User: How does a small helical binder grip a site where greasy side chains sit among polar loops and exposed backbone?

Reply: It has to cover the nonpolar patches without leaving buried polar groups short of hydrogen bonds. The target here is a HAD family hydrolase from Actinomycetota. All structures are computed, as is every verdict on whether an edit strengthens, weakens or maintains binding.

User: These are the sequences.

Target: MDGTIVDTEPYWMTAESELVRSWGGTWTHDDGLTLVGNGLEVSAAVLQSRGVDLDIATIIDKLTDRVTEQLAEVGVPWRPGGQDLLREVREAGIKTALVTMSFRRMAEQIASYIPFDPFDVIIAGDEVEHPKPHPEAYLTAAQRLGVQASASIAIEDSLGGLASAVAAGTIAIGVPHLVPLPETGDHTIWPTLEGRTLGDLCALASERAAEAPQA

Starting minibinder: MRKKKKEKAEKLLEEMRKFLEKDFTLEEAEKKFEEFYKKYIGVFAGFPEMYKQALLYMYLLLVKIRRKR

This is the structural model for those sequences.
């Protein structure tokens, strides 16, 4: 979700700056940049070290609320190609899931702004015991969809998400945004979703199926 | 105190790197991933750059686990 369909990083950075400053701390743009690509718990711990005297869970909750406010007030910062590809997949009757480490309320808000019914299943960060890079979220999504993870395509912009997708056994596609992704050959890298089609997804799935029957 | 936390993080990060250089069985790799996963948030809290590197090491370990299956 974050970094694939939407670019919410500026909203997270604003929320972080505001929270630290509300506790009397200092927070520069460069401080916010150091948190890009980190999990919410690590980011919250950094905010604690800068003077935010709240527990981790409360910090994540406040940041999430502030991001959701910006989505409503400023607008949804859509990334190119994601919504068009999702529409094509949905129109073909293919099952879809949103797998995010963001809280469910934020995931549902973003999904509500999509002008069609985008997901059969949402797996949110507040609903998993083992967040990414653990495969639980993707395995749970596959189970709820009634599909095999090995027959599913996962699209990720983050290293933690890509690791989770590979560990679950999915056909993983990395779409880098703010952080470079490794090129190990165990996943596909697409520079952008812009101009990508269901045909591209089907070709990739067929290629991976042709590779599966060796030893 | 903060210096001790930084040293602990640096040691875990080096442990991750060195494990990836070794030969290991599928079972050994799976156990090591569980060990690293349980530690990484707590150890790297407050050290965002080392956290990012630890994620890379865990990704590489997961790739190697996938290849052994």
């Amino acid at each position: 979700m974050d970094g694939t369909i939407v670019d919410t990083e500026p909203y997270w950075m604003t929320a972080e700056s505001e929270l630290v400053r509300s506790w009397g701390g200092t927070w520069t743009h460069d401080d916010g940049l150091t948190l890009v690509g980190n999990g919410l718990e690590v980011s919250a711990a950094v905010l604690q070290s800068r003077g935010v005297d709240l527990d981790i869970a409360t910090i994540i909750d406040k940041l999430t609320d502030r991001v959701t406010e910006q989505l409503a007030e400023v607008g949804v910062p859509w990334r190119p190609g994601g919504q068009d590809l999702l529409r094509e997949v949905r129109e073909a009757g293919i099952k879809t899931a949103l797998v995010t480490m963001s809280f469910r309320r934020m995931a549902e808000q973003i999904a509500s702004y999509i002008p069609f019914d985008p997901f059969d299943v949402i797996i949110a960060g507040d609903e998993v015991e083992h967040p990414k890079p653990h495969p639980e979220a993707y395995l749970t999504a596959a189970q709820r969809l009634g599909v095999q993870a090995s027959a599913s395509i996962a699209i990720e912009d983050s290293l933690g998400g890509l690791a989770s997708a590979v560990a679950a056994g999915t056909i993983a596609i990395g779409v880098p945004h703010l952080v470079p992704l490794p090129e190990t050959g165990d996943h596909t890298i697409w520079p952008t979703l812009e101009g990508r089609t269901l045909g591209d997804l089907c070709a990739l799935a067929s290629e991976r199926a042709a590779e599966a029957p060796q030893a | 105190m903060r210096k001790k936390k930084k040293e602990k993080a640096e040691k875990l990060l080096e442990e991750m790197r060195k494990f990836l250089e070794k030969d290991f069985t599928l079972e050994e790799a799976e156990k090591k991933f569980e060990e690293f996963y349980k530690k990484y948030i707590g150890v790297f809290a407050g050290f965002p750059e080392m956290y990012k590197q630890a994620l890379l090491y865990m990704y590489l370990l997961l790739v190697k686990i996938r290849r052994k299956r």

Edited residues are the binder's, and those they touch are the target's. What about P48E+K52R+L55P+L62V? In helix 3, P48 touches target T34 and V46, K52 hydrogen-bonds to the T34 and V36 backbone, L55 meets P133, L159 and G160, and L62 meets A163 and A167.

Reply: This variant is predicted to bind far more weakly than the start, with no reliable placement on the target. Proline may disrupt the helix at 55, though no edit is isolated.

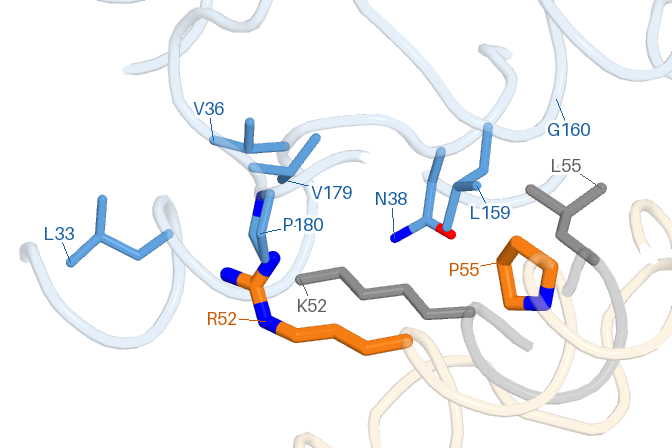
K52R and L55P near target V36, N38, L159 and G160, with old side chains gray, new ones orange and target residues blue. These views use one predicted model apiece and draw its polar contacts as dashes; some don't hold up in repeat predictions, and the text doesn't count them.

User: And L60V+R66M+R69Q? R66 hydrogen-bonds to the target backbone at V166 and G169, while L60 and R69 graze T184 and A167.

Reply: Predicted binding is weaker. V60 and Q69 make no lasting contact. M66 rests on target V166 and A167 but cannot replace arginine's hydrogen bonds, a plausible cost.

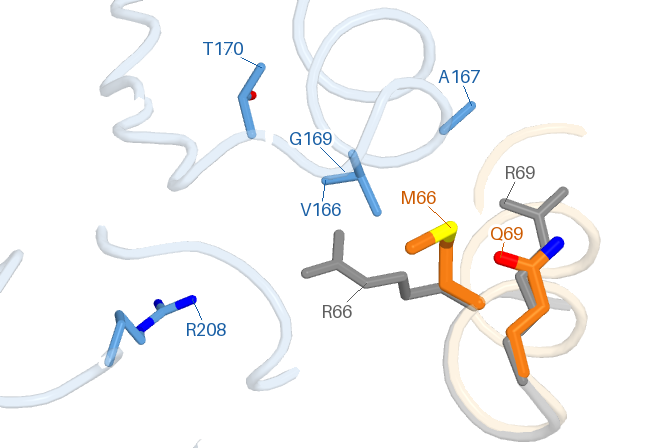
R66M and R69Q near target V166, A167 and G169.

User: What about F44P+G46F+P48R? Loop residues F44 and G46 brush the target around V42 and V46, and P48 lies against T34 and V46.

Reply: The set is predicted to be very harmful. R48 keeps only target T34, and P44 and F46 hold nothing. Adding proline and removing glycine may distort the loop.

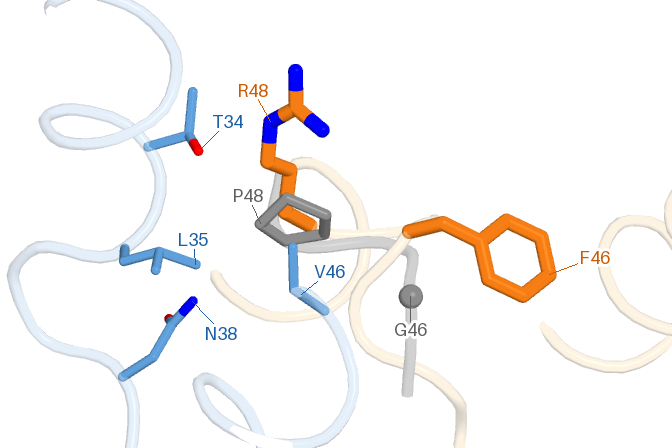
P48R and G46F near target T34, L35 and V46.

User: How about K52Q+L56Q+M58F+L60Q? K52 bonds to target backbone, L56 touches L159, and M58 and L60 skim P133 and T184.

Reply: This variant is predicted to bind more tightly and becomes the running best. Q52 hydrogen-bonds to the target's G37 backbone, Q56 keeps L159, F58 settles on P133, and Q60 sits clear. An aromatic ring suits proline's surface and an amide suits exposed backbone, so either may contribute.

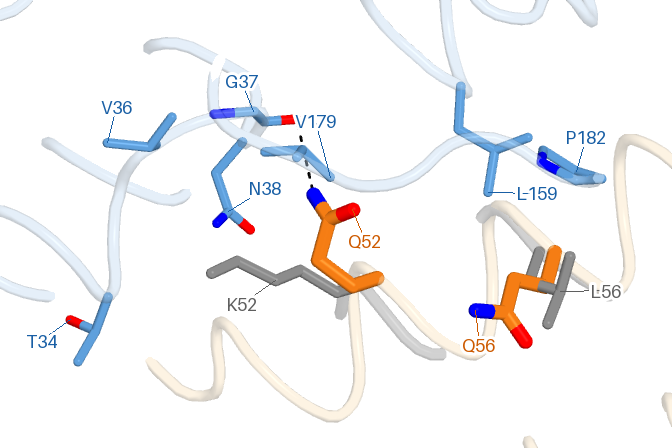
K52Q and L56Q near target G37, N38 and L159.

User: From there, K3E+D23E+L62A? K3 and D23 are off the interface, and L62 covers target A163 and A167.

Reply: Predicted binding is essentially unchanged, so the running best stays. A62 touches target V166 and A167, while binder F33 reaches P135 and A167 and binder E34 bonds to H134. These helix 2 contacts may offset the smaller side chain.

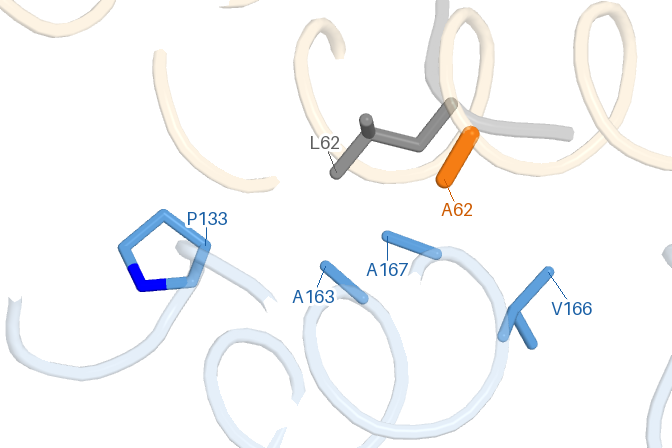
L62A near target A163, V166 and A167.

User: And Y40A+L55Q+F58L? Y40, in helix 2, bonds to the target's K132 backbone. All three touch P133, and L55 also meets L159 and G160.

Reply: Predicted binding is much weaker. A40 loses contact, L58 only grazes target P133, and Q55 keeps L159 and bonds to the G37 backbone. Uncovering P133 from several sides probably outweighs that bond.

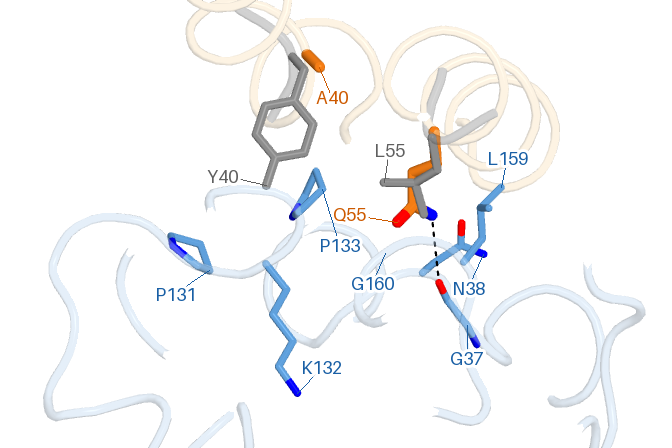
L55Q and Y40A near target G37, K132, P133 and L159.

User: What of Y37V+Y40E+F44I+R66I? Y37 lies against target H130, P133 and H134 and bonds to the P131 backbone. Y40 holds K132 and P133, F44 brushes V42, and R66 now bonds to the G169 and T170 backbone.

Reply: Together they are predicted to be harmful. V37 retains only target H134, E40 and I44 hold nothing, and I66 leans on D186. Losing tyrosine's ring and hydroxyl at 37 is one likely cost.

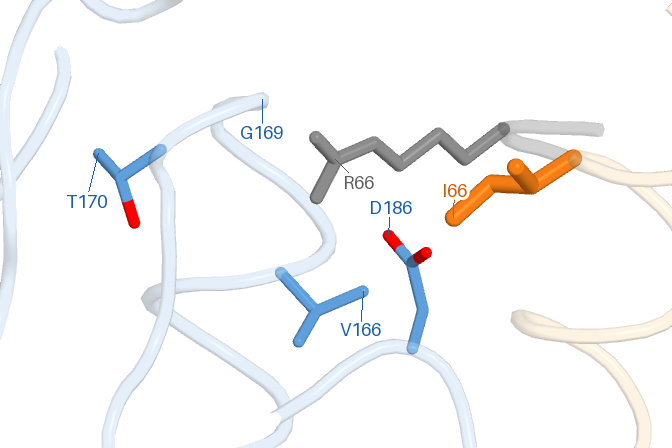
R66I near target V166, G169, T170 and D186.

User: Then Y59M+L62N+V63I? Y59 nestles among target L159, L162, A163, V166 and P182, bonding to H187 and the D186 backbone. L62 covers A163 and A167, and V63 touches D186.

Reply: The variant is predicted to bind more weakly. N62 bonds to the target's A163 backbone, and I63 moves to G185. M59 keeps much of the packing but loses P182 and the hydrogen bonds, suggesting that nonpolar bulk alone falls short.

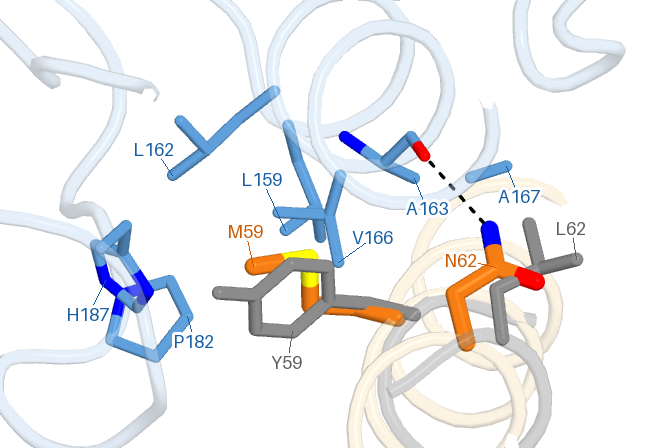
Y59M and L62N near target L159, L162, A163 and H187.

User: And P48Y+Y59L+R69I? P48 touches target T34, L35 and V46, Y59 fills its pocket, and R69 skims A167.

Reply: Predicted binding is far weaker, and no dependable binding position emerges. Leucine lacks the hydroxyl at 59 and tyrosine may crowd 48, but both explanations are guesses.

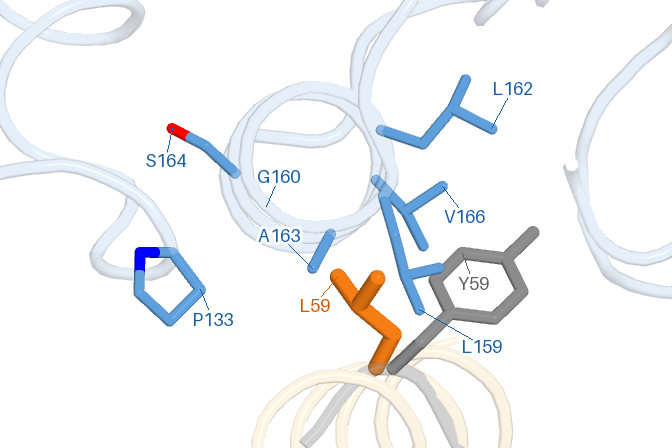
Y59L near target L159, L162 and A163, with the variant laid onto the earlier design's pose.

User: What about Q56L+L62I+R66K? Q56 touches target L159, L62 covers A163 and A167, and R66 bonds to backbone near the like-charged R208.

Reply: These edits are predicted to be harmless, with no gain, and are not kept. L56 adds target P182, and I62 adds V166. K66 forms a salt bridge with D186, perhaps replacing the backbone bonds, but remains near R208.

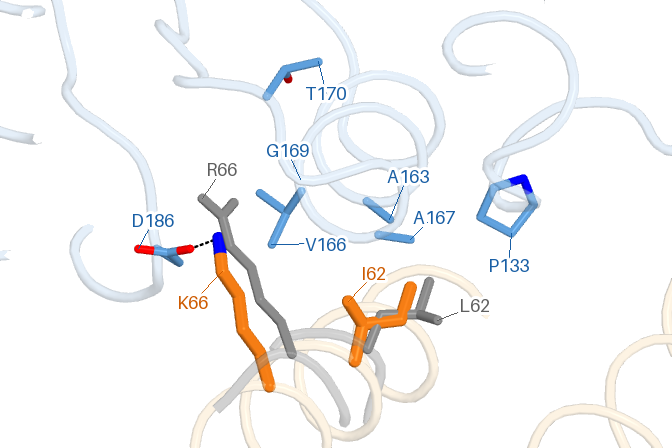
R66K and L62I near target A163, V166, A167 and D186.

User: And Y40S+L62A+R66N? Y40 holds target K132 and P133, L62 covers A163 and A167, and R66 bonds to G169 and T170.

Reply: Predicted binding is stronger, making this the running best. S40 leaves the interface, A62 touches target V166 and A167, and binder F33 and E34 gain the contacts seen earlier with L62A. N66 touches V166 and hydrogen-bonds to D186, with no positive charge to repel R208. That may help, since L62A brought no gain before, but Y40S could also contribute.

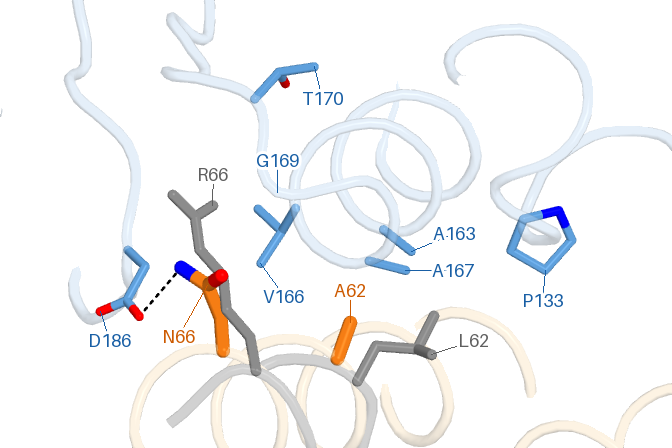
R66N and L62A near target V166, A167 and D186.

User: On that background, L55M+F58L+Y59D? L55 meets target P133, L159 and G160, F58 covers P133, and Y59 occupies the pocket by H187.

Reply: The combination is predicted to be severely harmful. M55 keeps only target L159, and L58 makes glancing contacts. D59 still bonds to H187 but otherwise touches only A163, so the hydrogen bond apparently cannot make up for the lost packing.

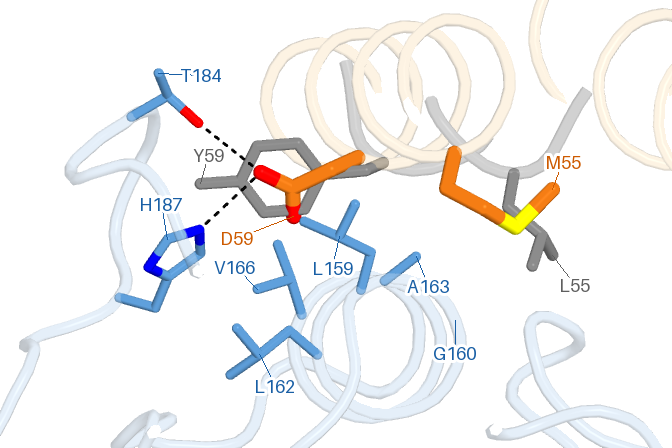
Y59D and L55M near target L159, L162, A163 and H187.

User: How about A45D+F47Y+L55V? The binder's loop residues A45 and F47 brush target V42, and L55 spans P133, L159 and G160.

Reply: Predicted binding holds level, and the running best stands. D45 touches target E41, Y47 still brushes V42, and V55 keeps only L159. A new backbone hydrogen bond from binder G46 to target V42 may compensate.

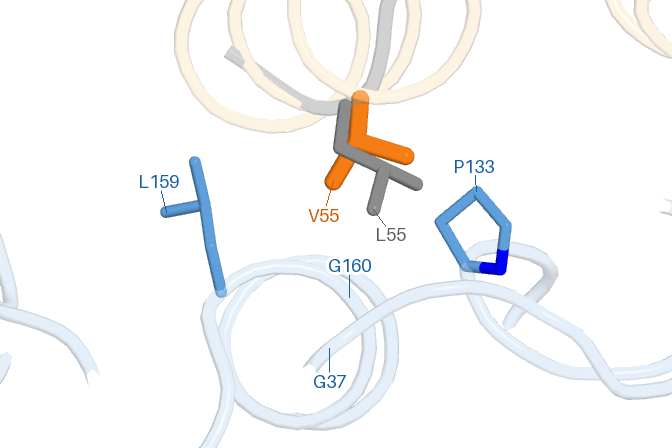
L55V near target P133, L159 and G160.

User: And Q52M+V63N+N66I+R67Y? Q52 bonds to target G37 and N38, and V63 touches G185 and D186. N66 hydrogen-bonds to D186, and R67 forms a salt bridge with it.

Reply: This variant is predicted to bind much more weakly. M52 and I66 keep contact without hydrogen bonds, and Y67 loses touch. N63 bonds to the target's D186 backbone, but that carboxylate loses its partners, probably at a cost.

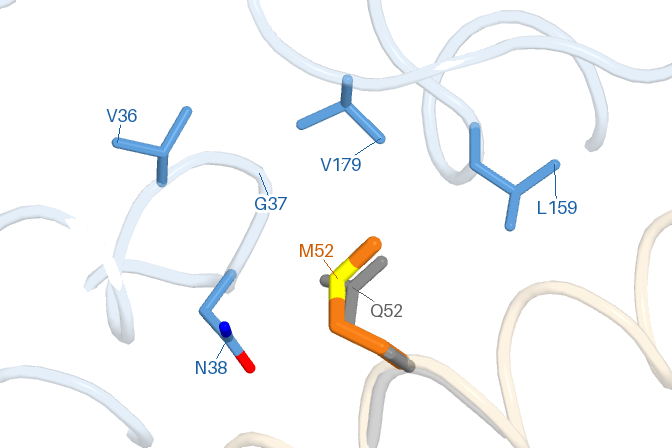
Q52M near target G37 and N38.

User: What about P48L+Q56R+A62G? P48 touches target L35 and V46, Q56 touches L159, and A62 meets V166 and A167.

Reply: They are predicted to be harmless but no better, and are not carried forward. L48 adds target T34 and N38, R56 keeps L159, and G62 hardly reaches its neighbors. Packing gained at 48 may balance that lost at 62.

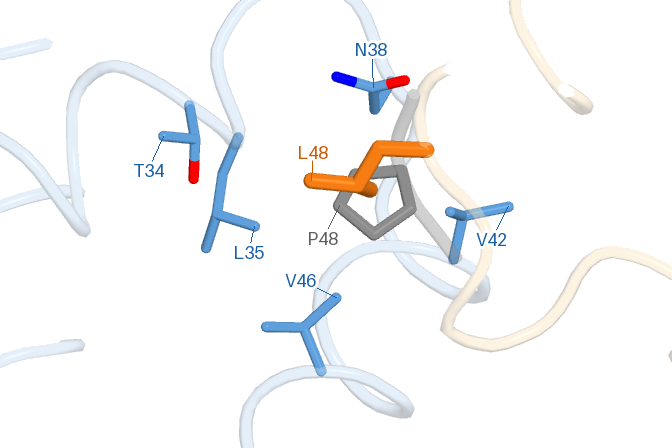
P48L near target T34, L35, N38 and V46.

User: And E34S+Y51S+A62Q+R69Y? E34 bonds to target H134, Y51 lies on N38 and V42, A62 meets V166 and A167, and R69 bonds to the A167 backbone.

Reply: Predicted binding is far weaker. S34 and Y69 lose their hydrogen bonds. S51 bonds to target N38 and touches V42, but offers less surface. Q62 keeps its neighbors yet may displace binder F33, which loses P135 and A167.

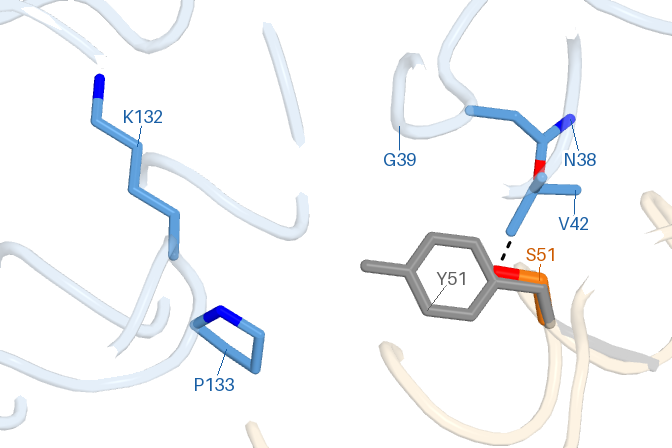
Y51S near target N38, G39 and V42.

User: Which design is best overall?

Reply: The one carrying K52Q+L56Q+M58F+L60Q and Y40S+L62A+R66N, which is predicted to bind far more tightly than the start and has a confidently modelled interface.

Final sequence: MRKKKKEKAEKLLEEMRKFLEKDFTLEEAEKKFEEFYKKSIGVFAGFPEMYQQALQYFYQLAVKINRKR

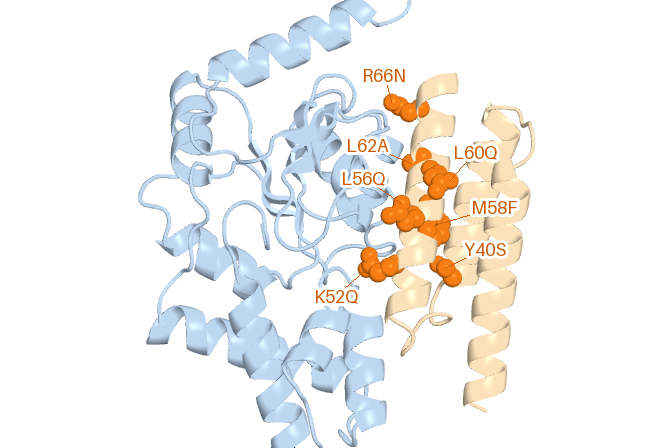
The final complex, with the target pale blue, the binder pale orange and side chains that differ from the start as orange spheres.

User: What does this target want from a binder?

Reply: Edits came in groups, so each preference is an inference. The predictions favor tyrosine at binder 59, packing among target L159, L162 and A163 while bonding to H187. Around target P133 they favor Y37, F58 and a nonpolar leucine or valine at 55. Binder Y51 covers target N38 and V42, beside proline or leucine at 48.

At the polar edges, they favor binder Q52 for target G37 and N38, and N66 and R67 for target D186. Alanine suffices at 62, where it seems to leave room for binder F33, and 56 accepts varied side chains.

They argue against proline within helix 3, charged or aromatic residues at 48, replacing the rings at 37, 51, 58 and 59, and purely nonpolar side chains at 52 and 66.